The target was the transposase IS200-like domain-containing protein.

Target sequence: MGRYPRIEYNGGMYHVISRGNNREHILKESSDKQYFIDQVKEFKNPFGLKIFGYVLMDNHYHFLLQTTNKPLHTIMHQLNNRYSKYFNKKYLRSGHVFEGRYKAILVLDERYLLKT

Starting minibinder sequence: QSILKKELKRKIKKLKKLKEELKKKGVKGFMKFLPEGVSSKFMTKAMIRFVDSQIKDLEEELKNQ

Modelled complex:
Amino acid sequence: MGRYPRIEYNGGMYHVISRGNNREHILKESSDKQYFIDQVKEFKNPFGLKIFGYVLMDNHYHFLLQTTNKPLHTIMHQLNNRYSKYFNKKYLRSGHVFEGRYKAILVLDERYLLKT
Amino acid sequence: QSILKKELKRKIKKLKKLKEELKKKGVKGFMKFLPEGVSSKFMTKAMIRFVDSQIKDLEEELKNQ
């Protein structure tokens, strides 16, 4: 059964994962991870983004998050674009950094929790 | 109090009870599977933070009624 990122439903917690193209290391150094997180923090207030946990690996990342204002695809587009520009400039690359579309899975539905 | 205020209080009470259950039992009482690369401890902390966030939002809404 296929999952698709339908994140226009507010009130749920989603697990979001994105990975480097061809399993490439895209968060190579501590400074790369720090830059990435700093960009995510800039989106919290303008986009109504709430973060409940994250894991940054060398070749992929996970977020546990809720969106309230902007669609997740808009947030992810801007985030991955900013990081791709940083990464390509730093490591003298061009082209895509991230493999295709990110994955987003509904983990916890606030409406379900309050039903009973 | 209005019907809306009573419903907000009921929701807050339910969420506080859920938070206590998460603290006692972790996510294994609530989820059959964990996402790949996510530990039970990590997911439990994230779920507690989520429930706390919902409680805070409802408490603020209640104050504005």
């Amino acid at each position: 059964m296929g999952r698709y990122p339908r994140i226009e439903y507010n009130g749920g917690m989603y697990h979001v994962i994105s990975r480097g193209n061809n399993r490439e290391h895209i968060l190579k150094e501590s400074s790369d991870k720090q830059y990435f997180i700093d960009q995510v923090k800039e989106f919290k207030n303008p986009f109504g983004l709430k973060i409940f946990g994250y894991v940054l690996m060398d070749n992929h990342y996970h977020f546990l998050l809720q969106t309230t204002n902007k669609p997740l695809h808009t947030i992810m587009h801007q985030l991955n674009n900013r990081y791709s520009k940083y990464f390509n400039k730093k490591y003298l690359r061009s082209g895509h950094v991230f493999e295709g579309r990110y994955k987003a899975i509904l983990v916890l539905d606030e409406r379900y929790l309050l039903k009973t | 109090q209005s019907i809306l205020k009573k419903e907000l209080k009921r929701k807050i009470k339910k969420l506080k009870k859920l938070k206590e259950e998460l603290k006692k039992k972790g996510v294994k009482g609530f989820m059959k599977f964990l996402p790949e690369g996510v530990s039970s401890k990590f997911m439990t902390k994230a779920m507690i933070r989520f429930v706390d966030s919902q409680i805070k939002d409802l408490e603020e809404e209640l104050k504005n009624q």

All structures and changes in binding described here were predicted by computation, and none was measured.

## Mutant 1: F42L and A46E

Both edits fell in the binder's second helix, where Phe42 lay against target Gly53, Tyr54, Val55 and Leu64, and Ala46 against target Phe52 and Leu64. With F42L and A46E in place, predicted binding was much weaker than for the starting design. No reliable complex emerged. Burying a charge among hydrophobic residues was a plausible cause, although the edits were not separated.

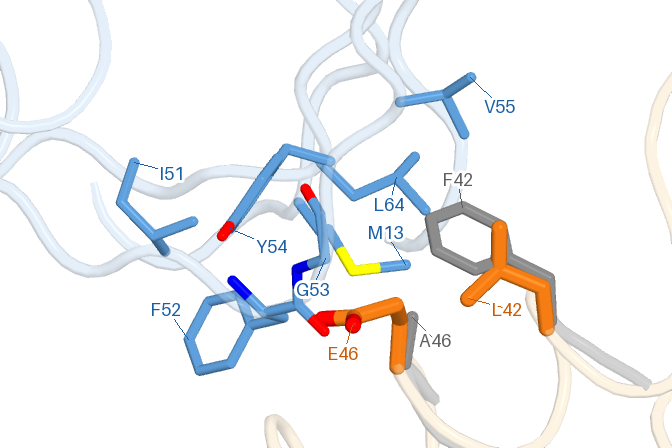
F42L and A46E on the earlier pose near target Phe52, Tyr54 and Leu64, with old side chains gray, new ones orange and target residues blue. Each close-up shows one of several predicted models, with close polar atoms joined by dashes; the text goes by what most predictions agree on, which may be fewer bonds.

## Mutant 2: V38L

Binder Val38, in the loop between the helices, rested on target His15. The predicted outcome for V38L, compared with the starting design, was a large gain, and the edit was carried forward. Leu38 kept that contact and reached target His62 and Leu64, suggesting that the longer side chain covered the strand surface more fully. Binder Lys14 also gained a hydrogen bond to the backbone of target Leu114.

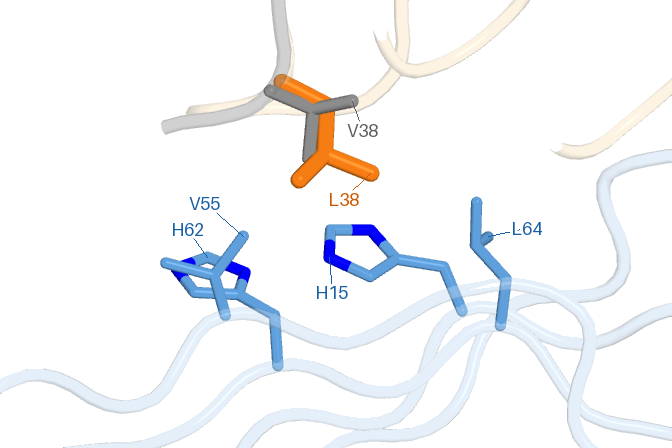
V38L beside target His15, His62 and Leu64.

## Mutant 3: F42L and V51Y

In the second helix, Phe42 covered target residues 53 to 55 and Leu64, while Val51 grazed target Leu113. As a variant of the best design so far, F42L with V51Y was predicted to be a much weaker binder. The binder sat differently, with Leu42 against target Leu64 and Leu113, and Tyr51 hydrogen-bonded to target His60 and His62. The bulky tyrosine may have disfavored the original arrangement.

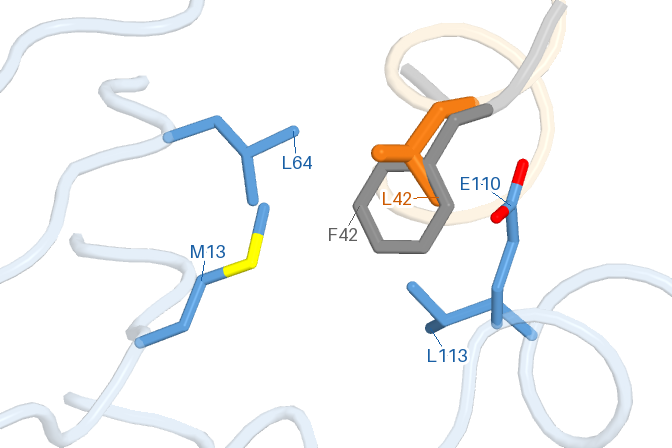
F42L near target Leu64 and Leu113, with the old binder laid onto the new pose.

## Mutant 4: E36D and L38V

These edits shortened two loop residues: Glu36, which formed a salt bridge with target Lys103, and Leu38, which touched target His15, His62 and Leu64. With both in place, modelled binding was much weaker than for the best design so far. The binder could not be placed reliably. Restoring valine presumably surrendered the earlier gain, and aspartate may have reached the lysine less easily.

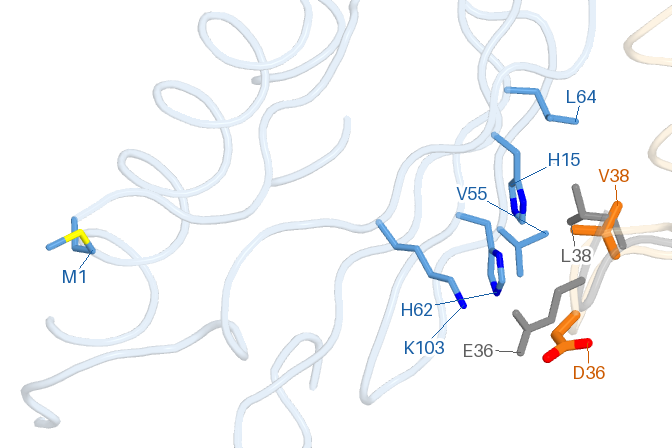
L38V and E36D with target His15, His62, Leu64 and Lys103.

## Mutant 5: L18K and F50L

Leu18 in the first helix touched target Leu113, and Phe50 in the second sat among target Met13, Phe52, Leu108, Glu110 and Leu113. The computed outcome for L18K with F50L, against the best design so far, was a large loss. Lys18 still met Leu113, but Leu50 lost target Leu108, Glu110 and Leu113 while gaining Gln66. Either the missing ring or the charge beside a hydrophobic residue could have been responsible.

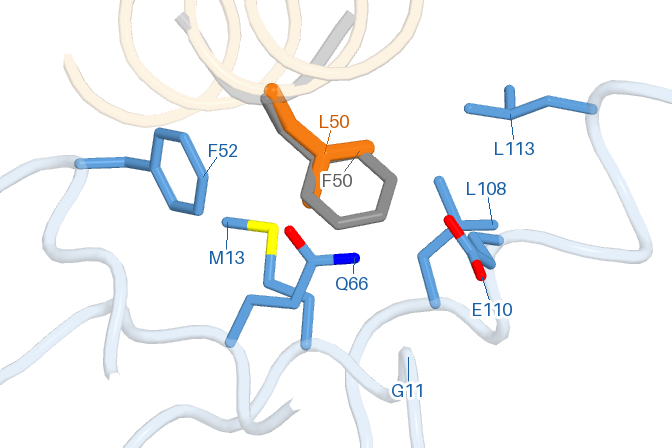
F50L among target Met13, Phe52, Gln66 and Leu108.

## Mutant 6: Q1E and E7I

Neither Gln1, at the binder's N terminus, nor Glu7, in its first helix, made lasting contact with the target. The mutant carrying Q1E and E7I was predicted to bind about as well as the best design so far, and was not retained. The new residues also stayed off the interface, which probably explained the tolerance.

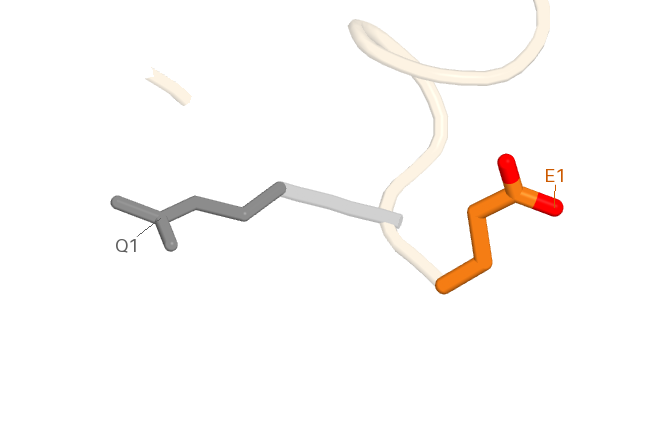
Q1E with the old binder laid onto the new pose and no target residue nearby.

## Mutant 7: S53E

Ser53, in the second helix, hydrogen-bonded to target Lys50 and lay against target Phe52. With S53E in place, predicted binding was much weaker than for the best design so far. No dependable binding mode was found. Although glutamate could in principle pair with the lysine, it was probably too large for a site so close to the aromatic ring.

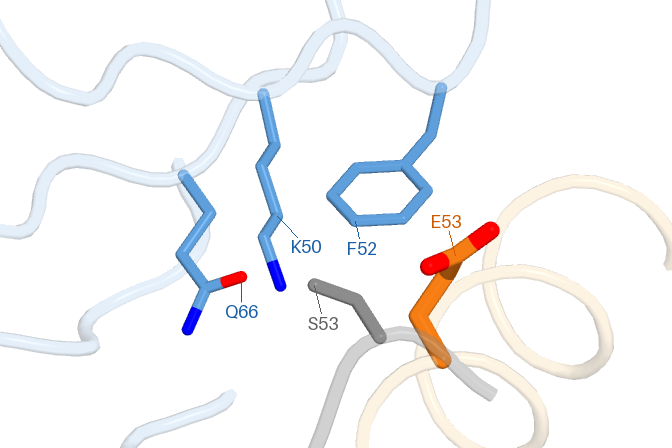
S53E beside target Lys50, Phe52 and Gln66.

## Mutant 8: M43I and D57E

Along the second helix, Met43 contacted target Leu64 and Asp57 formed a salt bridge with target Lys50. Relative to the best design so far, the modelled outcome for M43I with D57E was a large loss. Glu57 preserved the bridge, whereas Ile43 scarcely reached Leu64, and binder Pro35 lost target Val107. The branched isoleucine may have fitted worse than flexible methionine, though D57E could have contributed.

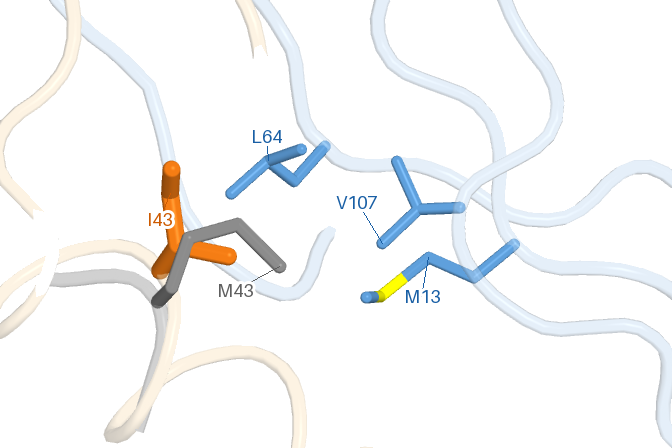
M43I with target Met13, Leu64 and Val107.

## Mutant 9: K14Q

Lys14, in the first helix, lay along target Leu114 and hydrogen-bonded to the backbone of Leu114 and Lys115. As a variant of the best design so far, K14Q was a much weaker binder in the prediction. Its placement was uncertain. Lysine's reach and charge probably helped hold the target's C-terminal segment.

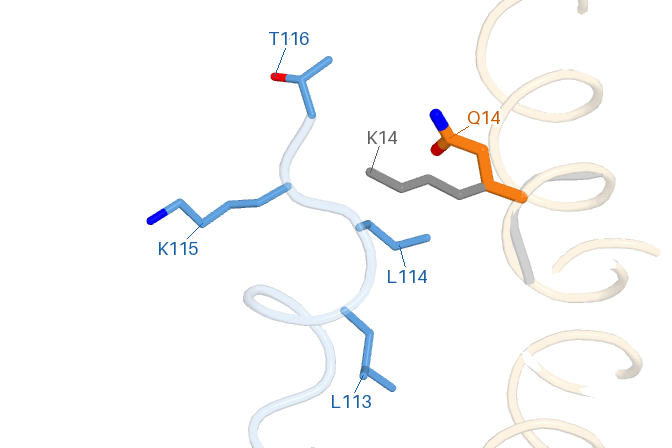
K14Q laid onto the earlier pose beside target Leu114 and Lys115.

## Mutant 10: L38S and F42A

Binder Leu38 and Phe42 together covered target His15, His62, Leu64 and residues 53 to 55. With L38S and F42A in place, computed binding fell far below that of the best design so far. No credible complex formed, probably because too much hydrophobic surface had been removed from one patch.

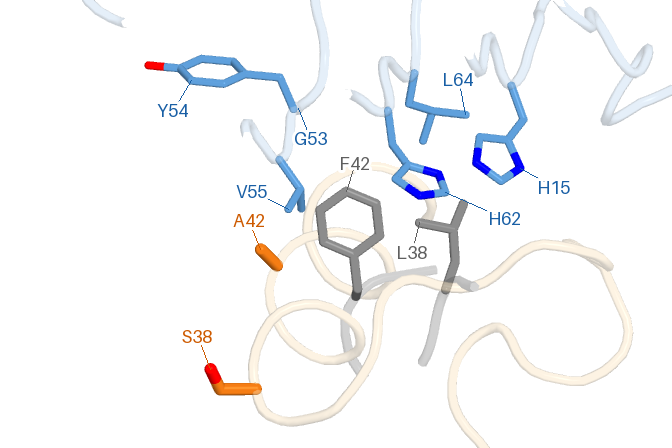
F42A and L38S over target His15, Val55, His62 and Leu64.

## Mutant 11: E36Y and R49I

Loop residue Glu36 paired with target Lys103, while Arg49 in the second helix leaned on target Phe52 and hydrogen-bonded to its backbone. The predicted outcome for E36Y with R49I, against the best design so far, was a large loss. The binder's position was unresolved. Neither replacement could reproduce the original polar interaction, and either might have accounted for the result.

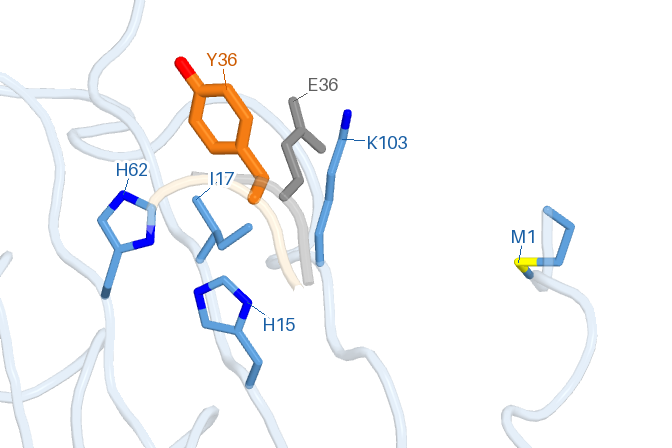
E36Y near target His15, His62 and Lys103.

## Mutant 12: K14M and E36Q

These edits neutralized binder Lys14, which bonded to the backbone of target Leu114 and Lys115, and binder Glu36, the partner of target Lys103. The mutant was expected to be a much weaker binder than the best design so far. It yielded no trustworthy arrangement. As with K14Q, losing the lysine's amino group may have sufficed, leaving the effect of E36Q unclear.

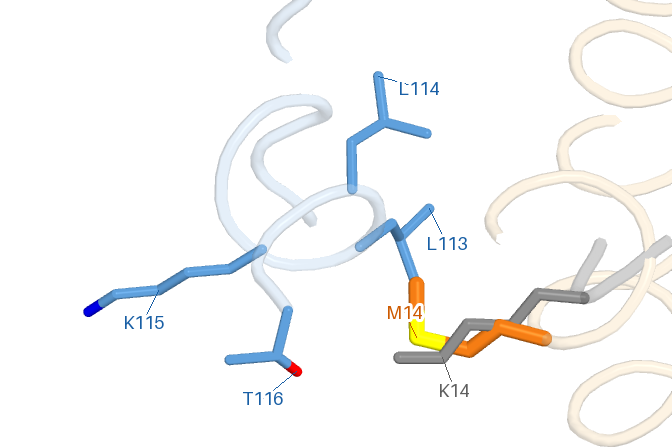
K14M beside target Leu114, Lys115 and Thr116.

## Mutant 13: V51A

Val51, in the second helix, only brushed target Leu113. With V51A in place, predicted binding was about the same as for the best design so far, and the edit was not kept. Ala51 made no persistent contact, while binder Phe50 lost target Leu113 and binder Gln54 gained a hydrogen bond to target Gln66. The valine apparently contributed little.

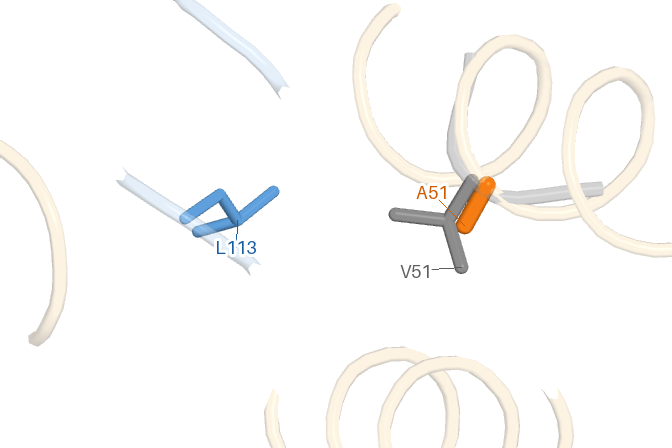
V51A near target Leu113.

## Mutant 14: G37A and F42L

Loop residue Gly37 grazed target His62, and binder Phe42 rested on target residues 53 to 55 and Leu64. The computed outcome for G37A with F42L, compared with the best design so far, was a large loss. Ala37 still grazed His62, while Leu42 only skimmed residues 53 to 55. Reduced packing or a loop strained by losing glycine could have been the cause.

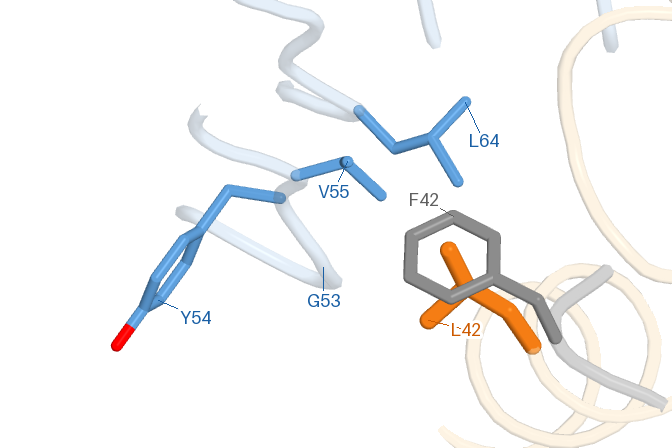
F42L over target Gly53, Tyr54, Val55 and Leu64.

## Mutant 15: I3F and Q54R

Ile3, in the first helix, had no stable target contact, and Gln54, in the second, touched target Glu110. As a variant of the best design so far, I3F with Q54R was predicted to be a stronger binder, and both edits were carried forward. Arg54 added a salt bridge to Glu110, while Phe3 stayed off the interface. The charge pair was the likelier explanation, although it was not tested alone.

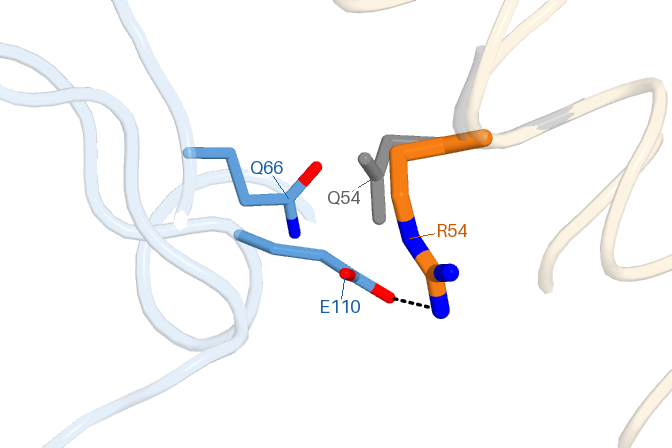
Q54R with target Gln66 and Glu110.

## Mutant 16: K11R

Lys11, in the first helix, lay against target Leu114. With K11R in place, modelled binding roughly matched that of the best design so far, and lysine was retained. Arg11 made the same contact, suggesting that either long side chain served.

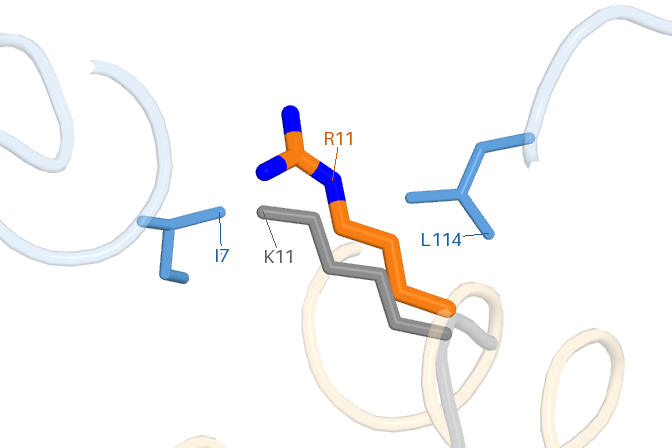
K11R near target Ile7 and Leu114.

## Mutant 17: L18I and F42L

Binder Leu18 touched target Leu113, and binder Phe42 covered target residues 53 to 55 and Leu64. The predicted outcome for L18I with F42L, against the best design so far, was a gain, and both edits were kept. Ile18 still met Leu113 and Leu42 only skimmed the strand, but binder Met43 and Ala46 gained target Val107 and Met13, respectively. The helix may have settled more closely, though the contacts did not clearly explain the gain. The earlier losses involving F42L may therefore have reflected its partner edits or the surrounding sequence.

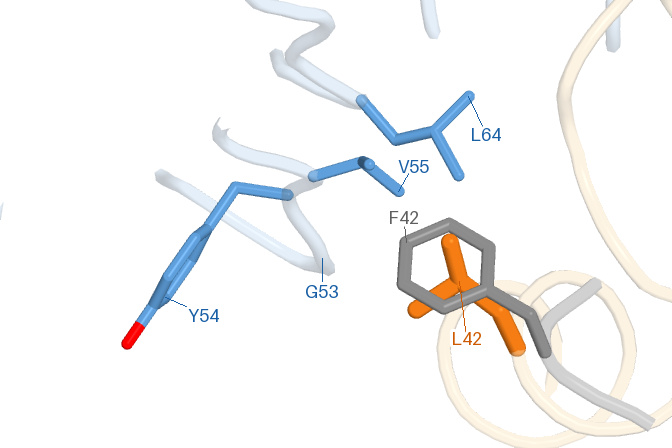
F42L beside target Gly53, Tyr54, Val55 and Leu64.

## The resulting design

The best design overall carried I3F, L18I, V38L, F42L and Q54R, and was predicted to bind far more strongly than the starting design.

Final sequence: QSFLKKELKRKIKKLKKIKEELKKKGVKGFMKFLPEGLSSKLMTKAMIRFVDSRIKDLEEELKNQ

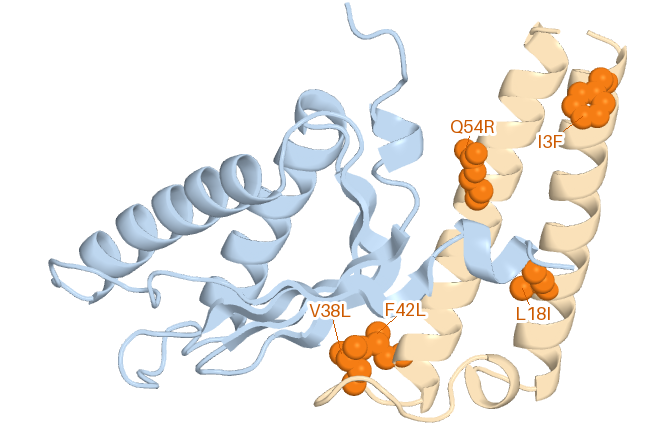
The final complex, with the target pale blue, the binder pale orange and side chains differing from the start as orange spheres.

The predictions favored a hydrophobic binder face laid across the target's strands. The clearest preference was for leucine over valine at binder position 38, against target His15, His62 and Leu64. A flexible Met43, a small Ala46 and an aromatic Phe50 completed that face, although their replacements were tested only in pairs. Binder position 42 accommodated phenylalanine or, in one setting, leucine, and position 18 accepted leucine or isoleucine against target Leu113.

Around this core, the favored designs placed Lys14 on the target's C-terminal backbone, Arg49 on the backbone of target Phe52, Ser53 and Asp57 beside target Lys50, and Arg54 opposite target Glu110. The predictions argued against neutralizing binder Lys14 or placing glutamate at position 53. Less directly, they disfavored charge at binder positions 18 and 46, bulk at 51, and replacement of Glu36, Gly37 or Arg49.